Reshaping an antibody against an acyl-CoA thioesterase

The target is an acyl-CoA thioesterase from the Terrabacteria group: MAEPARFYHTLRVRYSEIDGQGIVFNSHYMTYCDVAITEYFRNLGILVVGDDAFEFALVRATLEFKRPARLDELLDVHVAVPRLGNKSFTARFEIYPHEDKRPGSPYLEAEIIYVSYCVEEGRAIPVPDRVRERIERYERTGI

The starting antibody Fv, with heavy and light chains each numbered sequentially, is: VH: QVQLQESGPGLVKPSETLSLTCSISGVSVLFYEQSWIRQSPGKGLEWIGYILGRGVTDYNPSLKSRLTISVDTSKNQFSLKITSVTAADTAVYYCASNSGEGGSAFDYWGQGTPVTVSS VL: EIVLTQSPATLSVSPGGRASLSCRASQSVGSRLSWYQQKPGQAPRLVIYGASKRATDISPRFSGSRSGTDFNLTISRMQSGDFAVYFCQQSSSNLLTFGQGTKLEIK

This is the structural model for those sequences.
């Protein structure tokens, strides 16, 4: 069994995220991943909003719903970036209950492909050197 | 193991459309940045363009008006079309992938397929 | 467009010798510079990426270096399989470009 990625962000399931069956509605897991990737970059000193923000867009997401999360649970959303292309990067997400990361297995596993994007030019661009270098260092060393 | 293989006609008449296909095995065509690159004695290696996923593309500006790169997920292939070809399009055409596991370089290449534009 | 100028065009080296190939970028590309080896009738093969990192299964006899916009590929203890054409390639801009190549031939 592979160990969870070293980076994680903790969030609490809110009432508005619950569907008619009393569990998290599937679409909200995408929001949890989005929150977590934002915090992943913030941890590396990379802003995702503002004038100096790293701009990226989602190209493809694959989600495997393993078991449901429910109201008021505290979730750890683990994030790693196993692949960095020229103009794209792939993030892997695993969502666990905060207090039980084995053998209960994750609530969700996801793999999301993002493209480095320039809004002004309306097209994909190479991942900026600063972003690439910080991701590569963090994935290798944890710092 | 990831492998790429080009296929298509080796001879194309001037003003017609060059059409090539790259078949990929060992990984989904959707996962890597997929490029076409050509090589000719006059211009050496020239990057043509790329596709990521189902339609994120970018093209060499010198060829952009004549290019289409597309993907066929059911066949795990991506393709190149260049319209209105001339003798200047005579080259060996390669498909190549950037997996992202070895930086921003092309770490997988097809064998190359020669294309001649001649009447 | 970022122009990569390789020198020399042809380099003659005795077997067992040492080769040093140069690639100069017309503007900064950071470390987004790769080197490829191409033998006659074959596709290019990645040997160096990120200016200095060896690709999978590449001998430690190959090394890459960067000084500003100047990049070098060094091959020590030249073997018969190392005589080929070598290309540098930048991936810093949206338009990817290659150098014209350096032919490394037996002296």
């Amino acid at each position: 069994m592979a160990e969870p990625a070293r980076f994680y962000h903790t969030l609490r399931v809110r009432y508005s995220e619950i569907d008619g069956q009393g569990i998290v509605f599937n679409s909200h897991y995408m929001t949890y991943c989005d929150v977590a990737i934002t915090e992943y970059f913030r941890n590396l000193g990379i802003l995702v909003v503002g004038d100096d923000a790293f701009e990226f867009a989602l190209v493809r997401a694959t989600l495997e719903f393993k078991r449901p999360a429910r109201l008021d649970e505290l979730l750890d959303v683990h994030v790693a970036v196993p692949r960095l292309g020229n103009k794209s990067f792939t993030a892997r997400f695993e969502i666990y209950p905060h207090e039980d990361k084995r053998p209960g297995s994750p609530y969700l596993e996801a793999e999301i492909i993002y493209v480095s994007y320039c809004v002004e030019e309306g097209r994909a661009i190479p991942v900026p050197d600063r972003v690439r270098e910080r991701i590569e260092r963090y994935e290798r060393t944890g710092i | 193991q990831v492998q790429l293989q080009e296929s298509g006609p080796g001879l194309v008449k001037p003003s017609e459309t060059l059409s090539l296909t790259c078949s990929i095995s060992g990984v989904s065509v959707l996962f890597y940045e997929q490029s076409w690159i050509r090589q000719s004695p006059g211009k050496g290696l020239e990057w043509i363009g790329y596709i990521l996923g189902r339609g994120v593309t970018d093209y060499n500006p010198s060829l952009k008006s004549r290019l289409t790169i597309s993907v066929d997920t059911s066949k795990n292939q991506f393709s190149l079309k260049i319209t209105s070809v001339t003798a200047a399009d005579t080259a060996v055409y390669y498909c190549a992938s950037n997996s992202g596991e070895g930086g921003s370089a092309f770490d997988y290449w097809g064998q190359g397929t020669p294309v001649t534009v001649s009447s | 467009e970022i122009v990569l100028t390789q020198s020399p065009a042809t380099l003659s080296v005795s077997p067992g010798g040492r080769a040093s190939l140069s690639c100069r970028a017309s503007q900064s590309v950071g470390s987004r510079l790769s080197w490829y080896q191409q033998k006659p009738g074959q596709a290019p093969r990645l040997v160096i990426y990120g200016a200095s990192k060896r690709a999978t299964d590449i001998s430690p006899r190959f090394s890459g270096s960067r000084s500003g916009t100047d990049f070098n590929l060094t091959i020590s203890r030249m073997q018969s399989g190392d005589f080929a054409v070598y290309f540098c390639q930048q991936s810093s801009s949206n338009l990817l470009t290659f150098g014209q190549g350096t032919k490394l031939e037996i002296k």

All structures and outcomes here are a structural model's predictions, and none has been verified by measurement.

In which direction does heavy G100P shift predicted affinity? Downward, so the starting design remains the current lead. Heavy G100, in CDR-H3, forms a backbone hydrogen bond with target L84. Proline loses that bond and rests against target R83, as heavy Y32 now does too. Proline lacks an amide hydrogen and restricts the backbone, so this spot probably needs glycine's flexibility or small size.

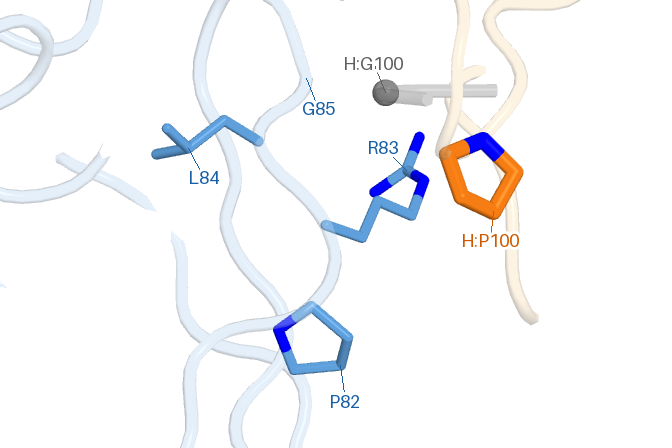
Heavy G100P beside target R83, L84 and G85, with the old side chain gray, the new one orange and target residues blue. Here and below, any dashes link polar atoms that lie close in one sampled model; the text goes by what most predictions agree on, which may be fewer bonds.

Would you keep heavy F31S or drop it? Keep it; predicted binding improves, and this becomes the current lead. In CDR-H1, the phenylalanine only grazes target R60 and I113, and serine grazes those and R83. The larger changes lie elsewhere: heavy Y32 settles against R83 and the heavy S99 backbone hydrogen-bonds to it, while light N94 loses touch with target I125. Removing an underused ring may let the neighboring loops sit closer.

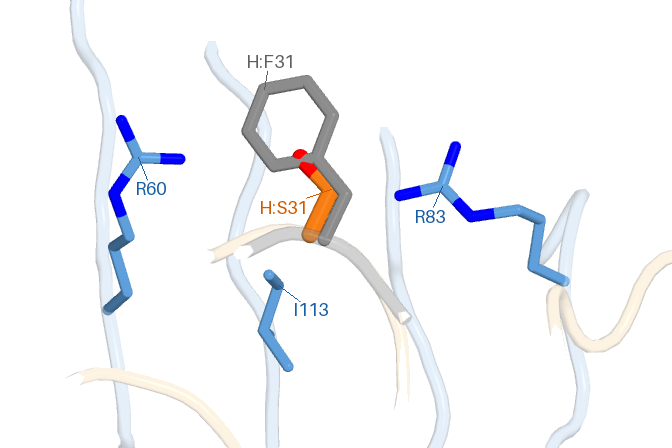
Heavy F31S with target R60, R83 and I113.

Does heavy G100F give better predicted affinity than the current lead has? No, poorer, so glycine stays. The ring lies against target R83 and L84, but the backbone bond to L84 disappears, along with the bond from heavy S99 to R83. As with proline, added side-chain contact does not seem to repay the disturbance to the loop.

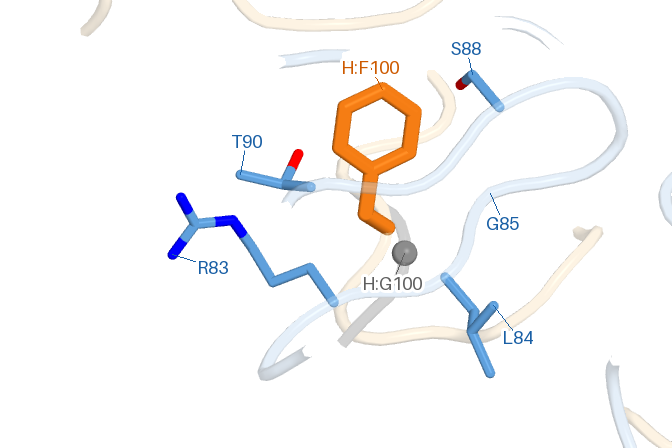
Heavy G100F with target R83, L84, G85 and S88.

True or false: the heavy S99W variant is predicted to bind less tightly than the current lead. True, and the swap is dropped. Serine's backbone bonds to target R83, whereas tryptophan finds no lasting contact. Heavy G100 also loses L84 and heavy E101 loses R83, although heavy G103 gains a backbone bond to target N86. The bulky ring probably rearranges CDR-H3 while offering nothing itself.

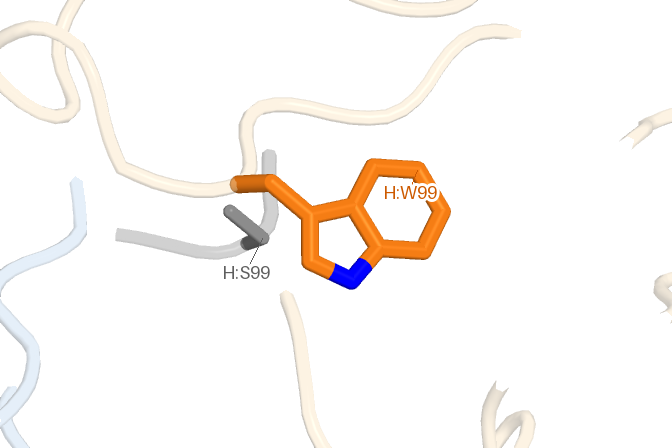
Heavy S99W, with no target residue near enough to be drawn.

Which way does light R32Y move predicted affinity? Neither way to speak of, so arginine stays. In CDR-L1, it hydrogen-bonds to target N86 and the V127 backbone and forms a salt bridge with D129, but sits near the positive target R132. Tyrosine bonds to the backbones of V127 and D129 and lies against D129 and R132. Giving up both an attraction and a repulsion may be an even trade.

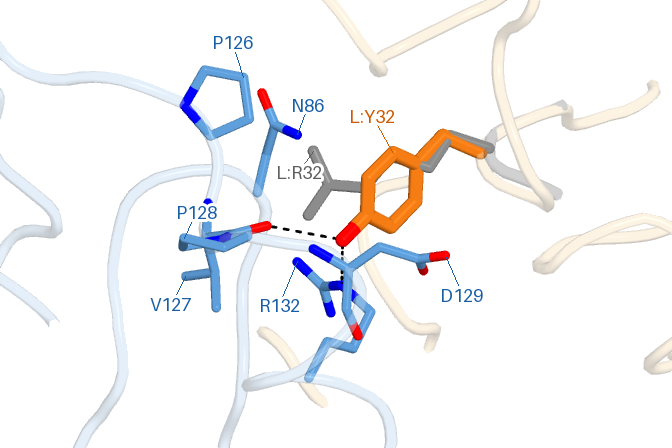
Light R32Y with target N86, V127, D129 and R132.

Would you keep a variant combining heavy E33D, G100D and E101D with light N94A? Drop it; predicted binding suffers greatly. The model cannot place this antibody with confidence, so there are no new contacts to read. In the current lead, heavy E33 hydrogen-bonds to the backbone of target N86, K87 and S88, heavy G100 and E101 hold target L84 and R83, and light N94 touches target K87, R123 and A124. The shorter aspartate at heavy 33 might not reach its partners, but no single swap can be blamed.

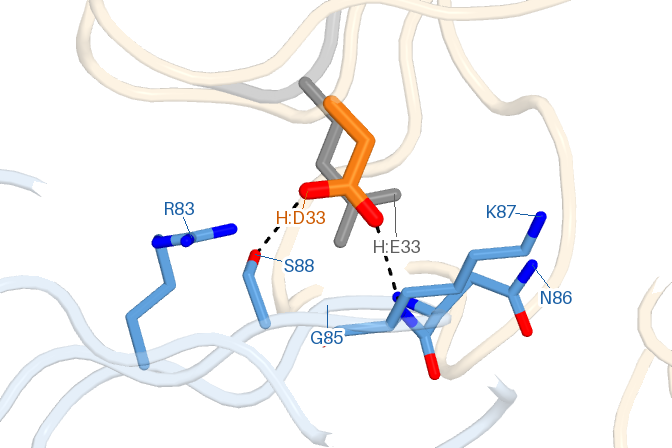
Heavy E33D with target G85, N86, K87 and S88.

Is heavy Y50Q expected to bind better than the current lead? Yes, and it takes over. Both side chains, in CDR-H2, rest against target K87. With glutamine, heavy E33 also touches K87, heavy L52 reaches target S88, and heavy S104 hydrogen-bonds to target N86. Meanwhile heavy S99, G100 and E101 lose their hold on target R83 and L84, so those contacts are not indispensable. The interface appears to resettle, though the contacts do not show why the balance is favorable.

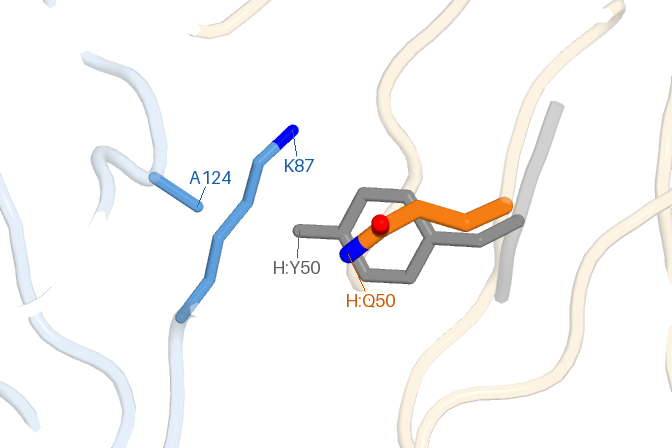
Heavy Y50Q with target K87 and A124.

True or false: heavy Q34W, Q50Y and G102E with light S31N loosen predicted binding. True, so none is kept. The restored tyrosine lies against target K87, as glutamine did, and the other three positions make no steady contact before or after. Heavy S104 loses hydrogen bonds to target N86 and R132, while heavy N98 gains one to the N86 backbone. Undoing the previous swap plausibly contributes, though the others could act indirectly.

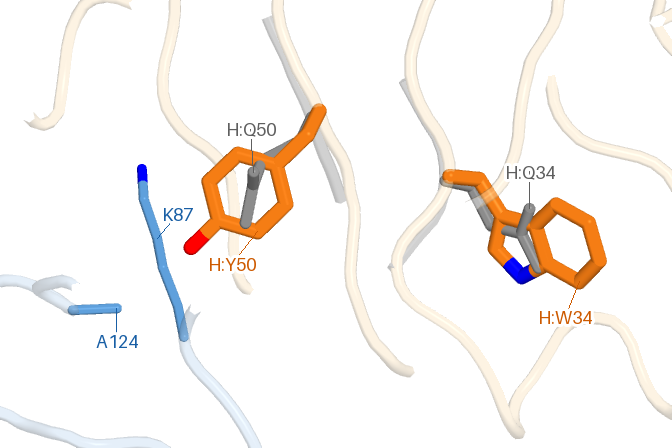
Heavy Q50Y and Q34W with target K87 and A124.

Does light N94A send predicted affinity up or down? Neither; it is about unchanged, and asparagine stays. This CDR-L3 residue touches target R123 and I125 and hydrogen-bonds to the A124 backbone. Alanine retains only the bond from its own backbone to target K87, and heavy L52 loses its contacts too. However, heavy Q50 gains a hydrogen bond to K87 and heavy D58 a salt bridge with R123, which may compensate.

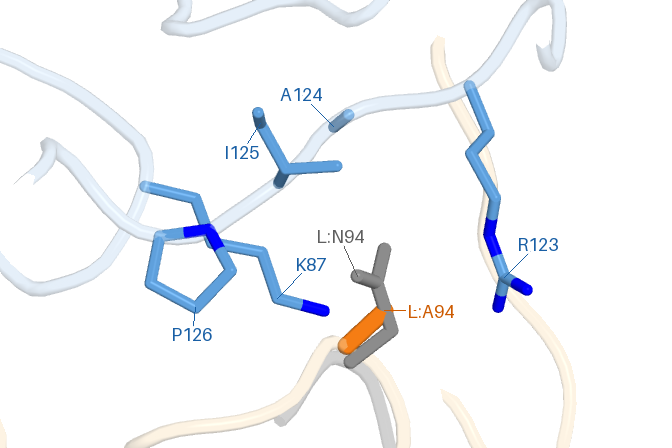
Light N94A with target K87, R123, A124 and I125.

Should heavy S28N and S104R with light S93Y and N94D be kept or dropped? Dropped; modelled binding suffers. Heavy 28 and light 93 remain marginal to the interface. Heavy R104 still bonds to target N86 and adds the V127 backbone and a salt bridge with D129, but brings positive charge near target R132. Light D94 pairs with target R123 while giving up A124 and I125. Heavy Q50 loses target K87, and heavy L52 loses V59 and S88. The new salt bridges apparently cannot cover these costs.

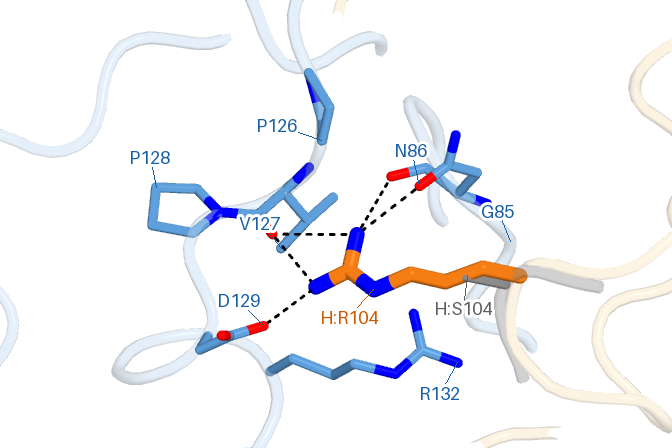
Heavy S104R with target N86, V127, D129 and R132.

Do heavy Q50F, G55R, N98T and S104P together improve on the current lead's predicted affinity? Yes, and all four are carried forward. Heavy F50 keeps the contact with target K87, and heavy 55 still has no steady partner. Heavy T98 sits against target G85, which asparagine only brushed. Heavy P104 replaces serine's hydrogen bonds to target N86 and R132 with close packing on both. Heavy G100 and E101 regain target L84 and R83, and heavy D58 pairs with R123. Proline and threonine may steady CDR-H3, but the credit belongs to the set.

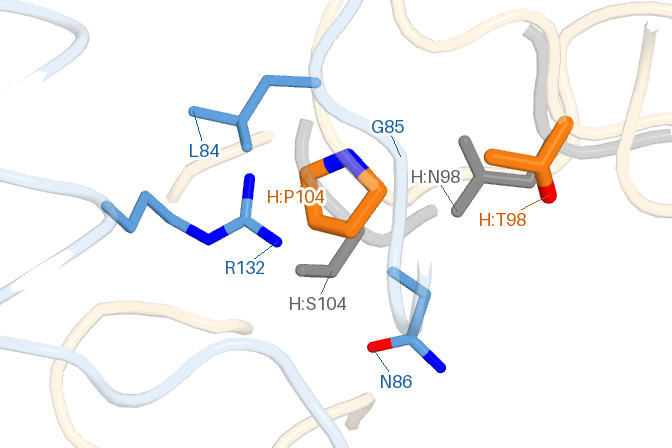
Heavy S104P and N98T with target L84, G85, N86 and R132.

True or false: heavy L30I and P104D with light R32D and S92E bind less tightly in the model than the current lead. True, and they are discarded. Heavy I30 touches target R60 as leucine did, while heavy D104 keeps N86 but loses R132. Light D32 forfeits arginine's bonds to target V127 and D129, and both it and light E92, where serine merely brushed P126, put negative charge near D129. Repulsion is a likely cost, alongside the lost hold of heavy G100 and E101 on target L84 and R83.

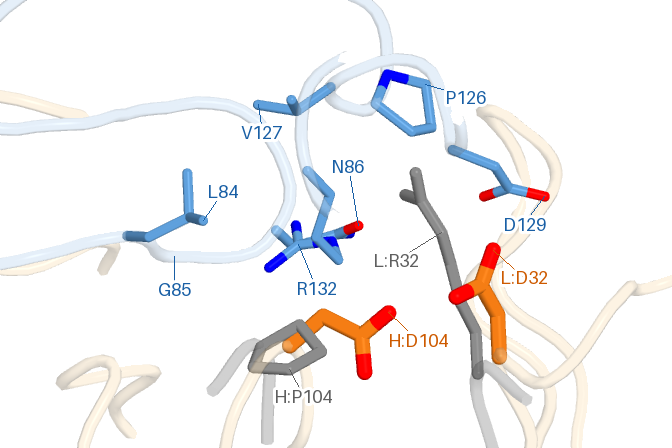
Heavy P104D and light R32D with target N86, V127, D129 and R132.

Where does predicted affinity go with heavy S31V and F50T plus light R32E and N94D? Steeply downward, so the current lead stands. Heavy V31 trades a backbone bond to target R83 for contact with I113, and the short heavy T50 no longer reaches target K87. Light E32 pairs with target R132 but loses V127 and faces the like charge of D129. Light D94 forms salt bridges with target K87 and R123, while heavy D58 loses its own to R123. New charge pairs again seem unable to replace the contacts they displace.

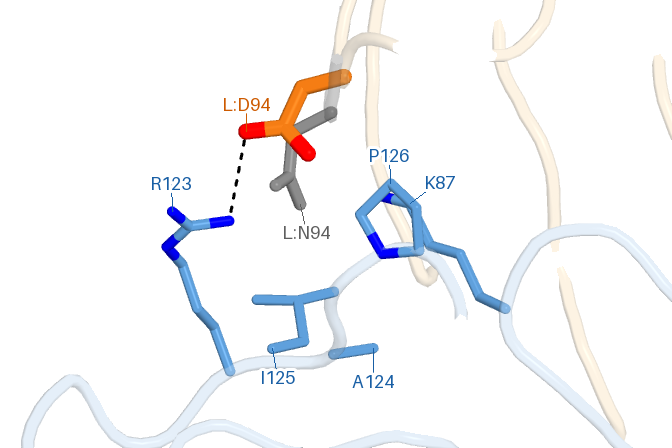
Light N94D with target K87, R123, A124 and I125.

Would you keep heavy F50Y, T98D and P104S with light N94A? Drop them; predicted binding weakens. Heavy Y50 still touches target K87. Heavy D98 and S104 both bond to the target N86 backbone, but threonine's contact with G85 passes to serine and proline's packing on N86 and R132 is gone. Light A94 retains only its bond to K87, and light R32 loses target V127 and D129. Since light N94A alone was about neutral in an earlier lead, the heavy swaps are the likelier cause.

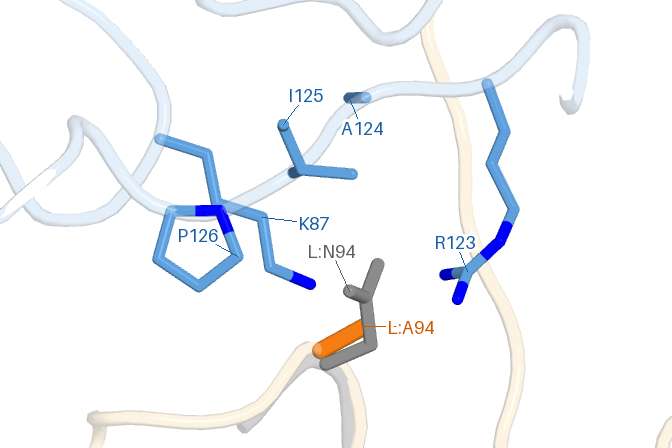
Light N94A with target K87, R123, A124 and I125.

Does heavy E33Q give better predicted affinity than the current lead has? No, far poorer, and glutamate stays. Glutamine keeps hydrogen bonds to the backbone of target N86, K87 and S88 and to the S88 side chain, losing only the packing on N86. That hardly explains so large a fall. The missing charge probably does: a carboxylate accepts hydrogen bonds from a cluster of backbone amides more strongly than a neutral side chain can.

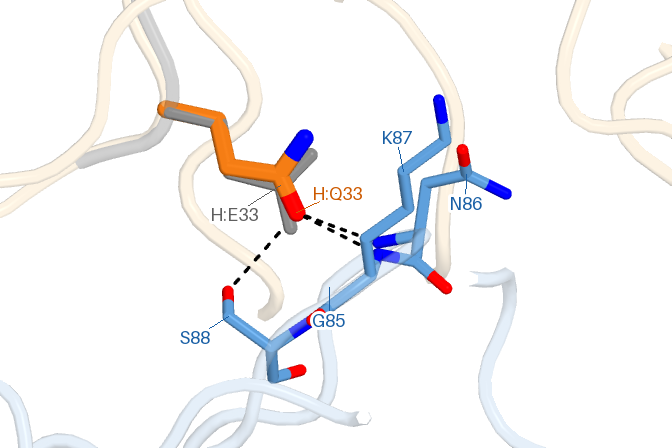
Heavy E33Q with target G85, N86, K87 and S88.

The best design overall carries heavy F31S, Y50F, G55R, N98T and S104P with the original light chain. It has a confidently modelled interface and is predicted to bind far better than the start.

Its sequence is: VH: QVQLQESGPGLVKPSETLSLTCSISGVSVLSYEQSWIRQSPGKGLEWIGFILGRRVTDYNPSLKSRLTISVDTSKNQFSLKITSVTAADTAVYYCASTSGEGGPAFDYWGQGTPVTVSS VL: EIVLTQSPATLSVSPGGRASLSCRASQSVGSRLSWYQQKPGQAPRLVIYGASKRATDISPRFSGSRSGTDFNLTISRMQSGDFAVYFCQQSSSNLLTFGQGTKLEIK

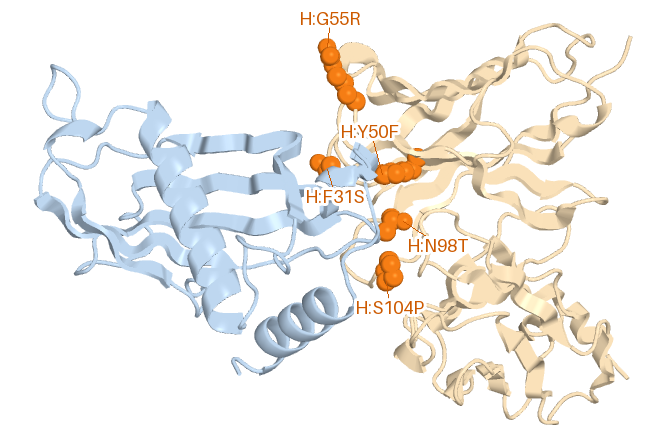
The whole final complex, with the target pale blue, the binder pale orange and side chains that differ from the start as orange spheres.

The predictions favor a binder built around the target loop from R83 to S88, above all with glutamate at heavy 33 to hold the backbone of N86 through S88. They favor serine at heavy 31 and 99 and glycine at heavy 100, near target R83 and L84. Heavy 50 does well with glutamine against target K87, or with phenylalanine in a set that includes heavy T98 and P104. Heavy L52 and V56 supply nonpolar contact around target V59, and heavy D58 and light K53 supply salt bridges, though none of these was varied. Light 32 accepts arginine or tyrosine, and light 94 asparagine or alanine.

The predictions argue against neutralizing heavy E33, placing large rings at heavy 31, 99 or 100, or putting proline at heavy 100. With less certainty, because those swaps came in groups, they also discourage acidic side chains near target D129 and new salt bridges that displace existing contacts.